# Editing a nanobody against adipose-secreted signaling protein

The target was adipose-secreted signaling protein from Pyroglyphidae.

Target sequence: MSSNNVHHHENRVQFAEENDNLEHNSEIQIQISNELVANIHLGFLQINYKYEIKFSFESNEMIENQFDLNNSCTNDCHAQIIEIRSISKSKDDSNDNNNDNGDKLFEHQLTAHLFAFKEKFLKQTVSLLPLNPQSNKVLTFIFNARVLGKDKGTPLLKNGIQSIGYCPDDDDDEL

Starting nanobody, numbered sequentially along the chain: DVQLQASGGGSVQAGGSLRLSCVASQNILNFVAMGWYRQVPGSQRERVALIGSRKIEIAGSVEGRFTISRDNAKNSIYLQMNNLKPEDSAVYYCRAFTNEAYWGQGTQVTVSS

A model of the two together, with the target as the first chain:
């Protein structure tokens, strides 16, 4: 009995037929840490394409207009947060918000742009700086993707991801 | 954890120049951004200049007169202040951003008319 894999984080190739697994894999997966760090899993992208990524998550704090969107990450950042909208959410059918004593819930709808500039594993960290000088909070987004090389087929994009351009810059592989 | 040490303040006549320096205790290549802020007594600190990996931002009130720069080998940023005006008198603070934000100690700049 020869073992190919150790059964954790299985590298499974799926056919794109009306399979329930395709629907399960069609959503951007997001893990939130201490409400200040969002780890975003984009799945497969194609090399040298620029993408618009729309995603949402919930938290107990308003973030719209609290952070400077014109910020950068560490060196060679190829991702940017374009827009944040925070929508106050009541309970299931709340119509009275006078009793929101500390039970605030916001849905944050974000738009980001990302350039898939290198093959295989791509990790891009974007940090937004607080607009209020009295705040020391930094909001961080970590985008993760697997980038297919040229002629490796067209990836099936997750819901919320759309190609918005192509920047052909790696025809010069043997200079 | 990040310590920042600002220096270079002092007194100068209007129209003069000063250069502020800020040295970080850690490798600034790992920082998201660094910047200069200033505070007049009774007011909040306001951002004067910011330097990140992709761009530099300068406050409109000092655009064309102040320049921010970075020296990665010395773990330092600088604020070159030219054509100083009395309204530039303030305590200037260096700030660094990682997974959170840190302040340095202030350095006083006084511009006489």

All structures and effects here were computed, and none was confirmed by experiment.

## Step 1: S53L and E57D

In the binder's CDR2, S53 hydrogen-bonded to the backbone of target C73 and T74, while E57 sat near the like-charged target D68. With S53L and E57D, predicted affinity increased relative to the starting design, and the variant became the reference, the best design so far and the base for further edits.

L53 only grazed target T74 and N75, D57 rested against target N71, and binder W103 gained contact with target P133. Less charge repulsion may have outweighed the lost hydrogen bonds, though neither edit was tested alone.

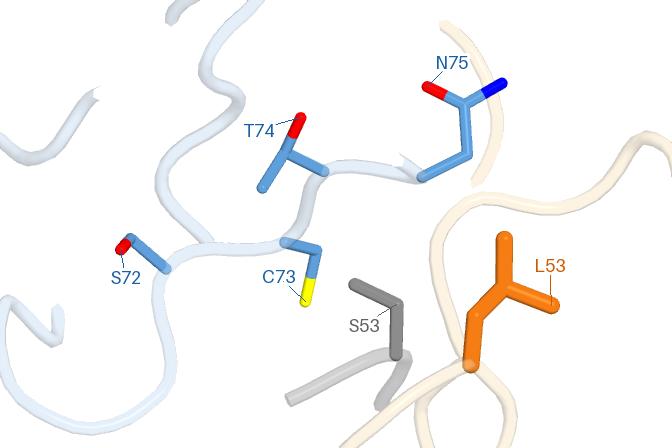
S53L beside target S72, C73, T74 and N75, with the old side chain gray, the new one orange and target residues blue. Here and below, any dashes link polar atoms that lie close in one sampled model; the text goes by what most predictions agree on, which may be fewer bonds.

## Step 2: L50W and K55H

In CDR2, L50 lay against target N71 and L129, and K55 hydrogen-bonded to the backbone of target N70. Predicted binding moved sharply downward with L50W and K55H, so the reference stayed.

W50 contacted target D68 and L129, while H55 lost the hydrogen bond and merely brushed target N71 and S72. Either tryptophan's bulk or histidine's shorter reach could have been responsible.

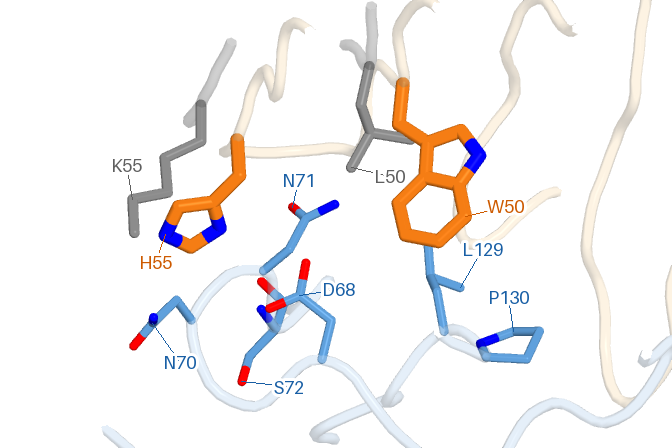
L50W and K55H with target D68, N70, N71, S72, L129 and P130.

## Step 3: R95N and A101Y

In CDR3, R95 hydrogen-bonded to target N136 and the backbone of target P133 and S135. Binder A101 touched target N136 and paired with its backbone. The R95N and A101Y variant showed greatly reduced predicted binding and was dropped.

It could not be placed reliably on the target. Asparagine was plausibly too short to replace arginine's bonds, and tyrosine may have crowded the backbone pairing.

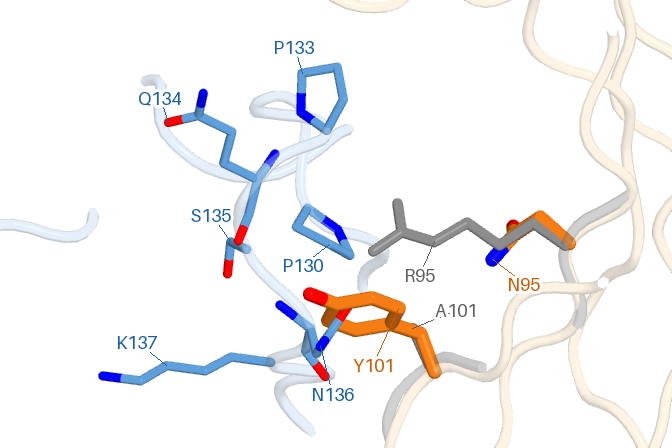
R95N and A101Y laid onto the reference pose, near target P133, S135 and N136.

## Step 4: K55D and D57T

Binder K55 bonded to the backbone of target N70, and binder D57 leaned on target N71. Applied to the reference, K55D and D57T were predicted to strongly disfavor binding, and neither was kept.

No dependable binding geometry emerged. An aspartate side chain cannot donate lysine's hydrogen bond, which may have contributed.

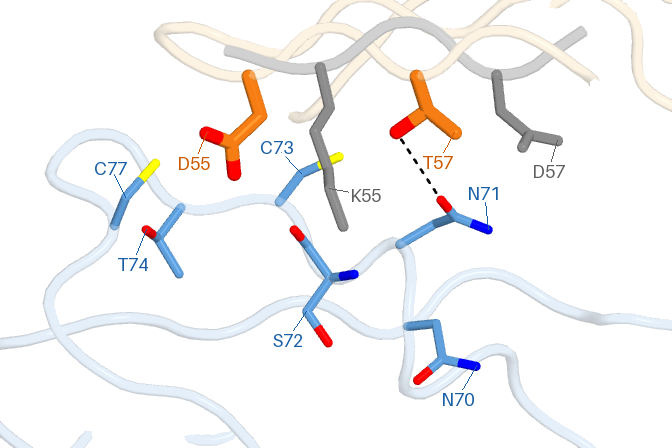
K55D and D57T near target N70, N71, S72 and C73.

## Step 5: R95Y

Binder R95 held the target loop at P133, S135 and N136 through hydrogen bonds. With R95Y alone, computed affinity fell far below that of the reference, and arginine was retained.

The nanobody adopted a different pose, with Y95 bonded to the backbone of target Y166. This suggested that arginine, able to donate to several backbone carbonyls at once, anchored the original arrangement.

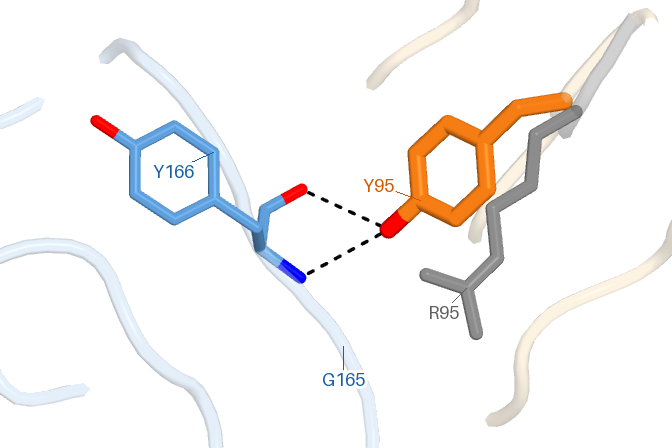
R95Y with target G165 and Y166, the old binder laid onto the new pose.

## Step 6: E100Y

E100 in CDR3 made only glancing contact with target N136 and V138. For E100Y, the direction of predicted binding was upward, and this variant became the reference.

Y100 settled against target N136. The aromatic ring probably offered a broad packing surface where glutamate had contributed little.

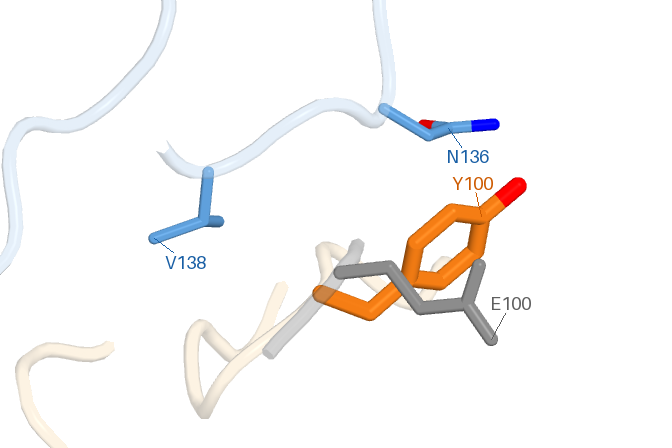
E100Y beside target N136 and V138.

## Step 7: L53K, D57E and N99M

In the reference, binder L53 lay against target N75, while binder D57 and N99 skimmed target N71 and V138, respectively. The L53K, D57E and N99M variant showed improved predicted binding and became the reference.

The pose shifted. M99, in CDR3, packed against target L36 and formed a backbone hydrogen bond with target V138. K53 grazed target C73, and the restored E57 grazed target N71 and C73 without its earlier closeness to D68. Binder R45 gained contact with target P133, as did binder L50 and K55 with target C73. Meanwhile, L50 left target N71, and R95 lost its bond to target N136. Methionine's hydrophobic contact was a plausible source of the gain, but it was not isolated.

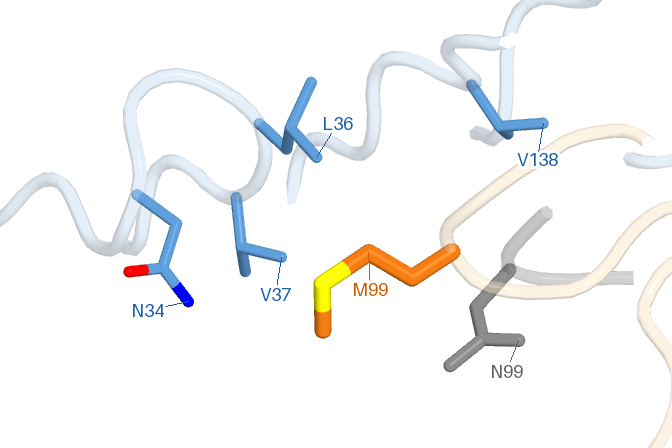
N99M among target N34, L36, V37 and V138.

## Step 8: R95I, T98M and A101S

Binder R95 bonded to the backbone of target P133 and S135, binder T98 brushed target V138, and binder A101 paired with target N136. Together, R95I, T98M and A101S heavily disfavored modelled binding and were discarded.

The variant's placement was uncertain. Isoleucine's inability to form side-chain hydrogen bonds fitted the earlier losses at position 95, although the other edits could have added to this one.

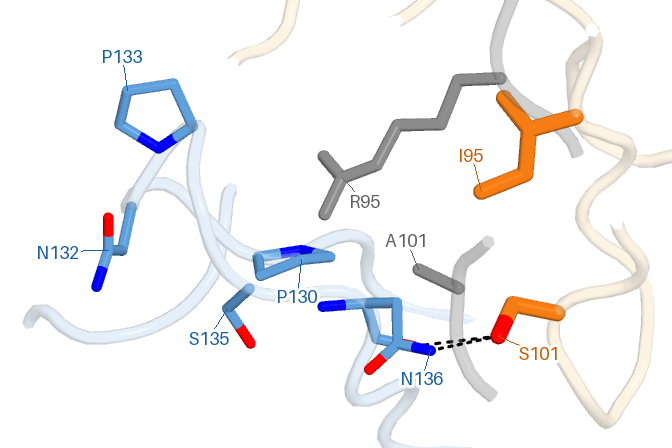
R95I and A101S near target P130, N132, P133, S135 and N136.

## Step 9: L50V and K55Y

Binder L50 and K55 both touched target C73, and L50 also reached target L129. With L50V and K55Y, expected affinity decreased steeply, leaving the reference unchanged.

The shorter V50 scarcely reached target L129, while Y55 packed against and bonded to target N71. Binder R95 regained its bond to target N136, but binder W103 lost one to the backbone of target P133, and binder E57 again neared target D68. Poorer packing and renewed repulsion may have outweighed the new bonds.

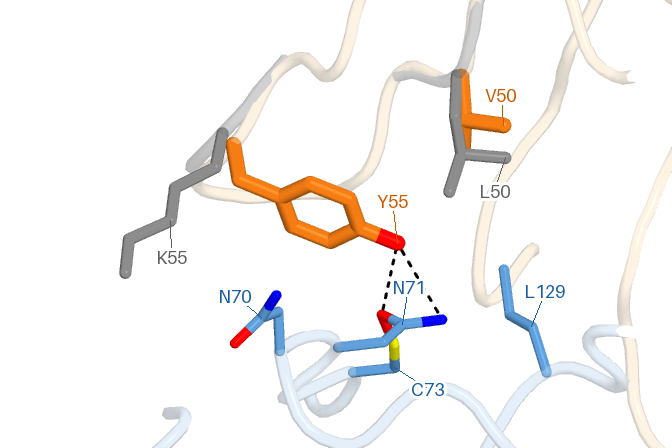
L50V and K55Y with target N70, N71, C73 and L129, the old binder laid onto the new pose.

## Step 10: F97Y

F97 in CDR3 sat on a hydrophobic patch formed by target L129, P130 and V138. F97Y sent predicted binding far downward and was not kept.

Y97 touched the same residues. Binder R95 bonded to target N136 and binder M99 reached target V37, while binder W103 lost its bond to target P133. These contacts did not readily explain so large a drop, though a hydroxyl may have been costly in nonpolar surroundings.

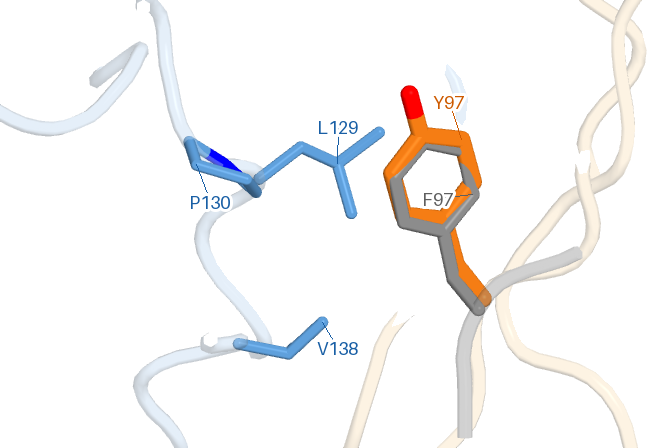
F97Y against target L129, P130 and V138.

## Step 11: R54Y, K55R and F97I

Binder R54 lightly touched target C77, binder K55 rested on target C73, and binder F97 covered the hydrophobic patch. The R54Y, K55R and F97I variant showed much weaker computed binding and was set aside.

Its contacts could not be assigned reliably. Isoleucine may have covered the patch less well than a flat ring, but the CDR2 edits could also have mattered.

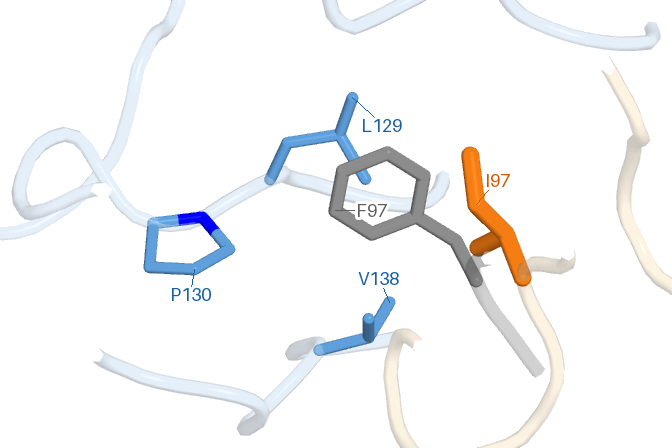
F97I with target L129, P130 and V138.

## Step 12: F97W and Y100R

Binder F97 contacted target L129, P130 and V138, and binder Y100 lay against target L36 and N136. Applied to the reference, F97W and Y100R strongly disfavored predicted binding and were rejected.

No trustworthy pose resulted. Tryptophan may have been too large for the patch, or arginine a poor partner for target L36.

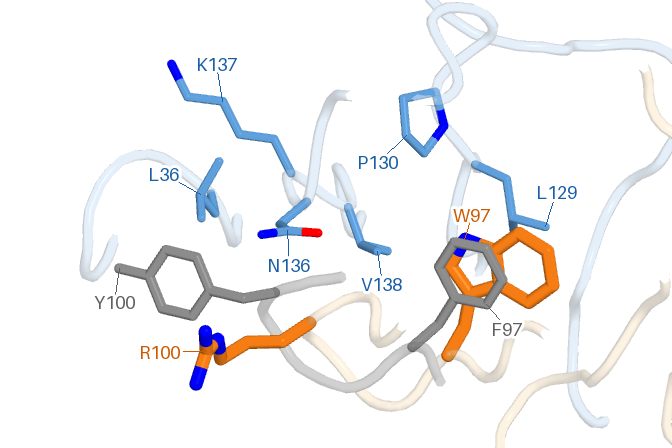
F97W and Y100R near target L36, L129, P130, N136 and V138.

## Step 13: V32L and L50Y

V32 in CDR1 touched target T74 and S127, and binder L50 touched target C73 and L129. With V32L and L50Y, modelled affinity dropped far below that of the reference, which stood.

The binding geometry was unresolved. Both edits enlarged side chains already in contact with the target, so crowding was a possible cause.

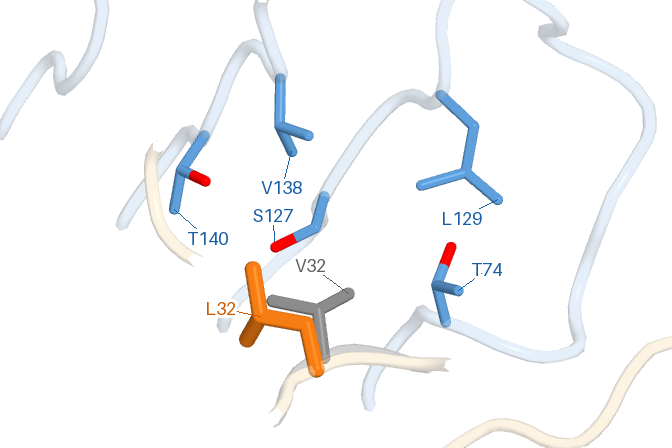
V32L laid onto the reference pose, near target T74, S127 and L129.

## Step 14: I51Y, T98L and Y100Q

Binder I51 and T98 just reached target C73 and V138, respectively, while binder Y100 rested on target L36 and N136. Predicted binding turned steeply downward with I51Y, T98L and Y100Q, and none was carried forward.

The new contacts were uncertain. A cost from removing the ring at position 100 would agree with step 6, though these edits were not separated.

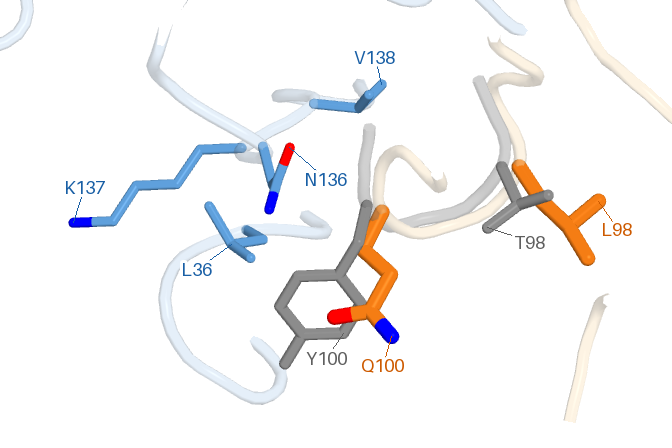
T98L and Y100Q beside target L36, N136, K137 and V138.

## Step 15: L50V and E57I

Binder L50 packed against target C73 and L129, and binder E57 skimmed target N71 and C73. The L50V and E57I variant showed greatly reduced predicted binding, so the reference remained.

It had no reliable placement. As in step 9, valine may have been too short, but it was never tried alone.

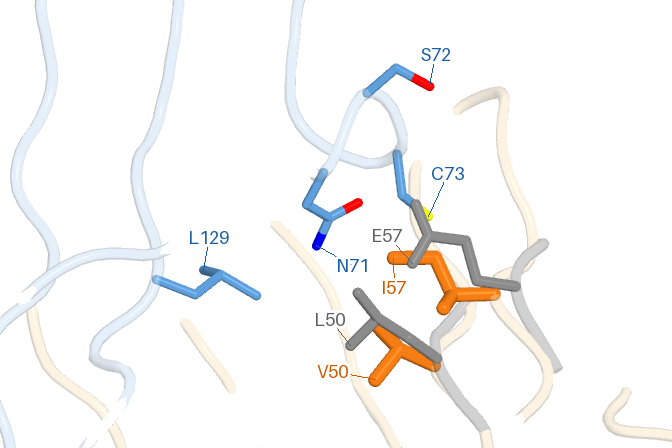
L50V and E57I laid onto the reference pose, near target N71, S72, C73 and L129.

## The final design: S53K, N99M and E100Y

The best design came from step 7. Its predicted binding was far better than that of the start, and its interface was modelled with confidence.

Final sequence: DVQLQASGGGSVQAGGSLRLSCVASQNILNFVAMGWYRQVPGSQRERVALIGKRKIEIAGSVEGRFTISRDNAKNSIYLQMNNLKPEDSAVYYCRAFTMYAYWGQGTQVTVSS

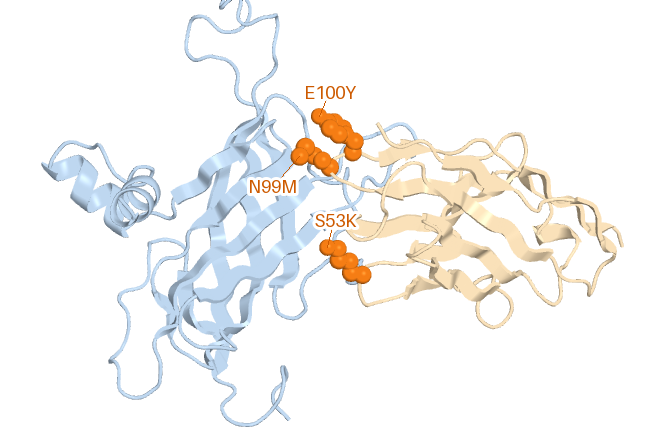
The final complex, with the target pale blue, the binder pale orange and side chains that differ from the start as orange spheres.

## What the predictions favored

CDR3 carried much of the interface. Single edits supported arginine at binder position 95 for the backbone of target P133 and S135, phenylalanine at 97 for target L129, P130 and V138, and tyrosine at 100 for target L36 and N136. Combined edits less directly favored methionine at 99 against target L36 and a small alanine at 101, with their backbones bonded to target V138 and N136, respectively.

Elsewhere, the favored binder kept modest aliphatic side chains, V32 against target T74 and S127 and L50 against target C73 and L129, plus a long K55 over target C73. In its unedited framework, R47 formed a salt bridge with target D68, and R45 and W103 met target P133.

The predictions argued against replacing binder R95 or F97, even with a change as small as F97Y. More tentatively, they argued against resizing binder L50, replacing K55 or Y100, or bringing an acidic side chain close to target D68.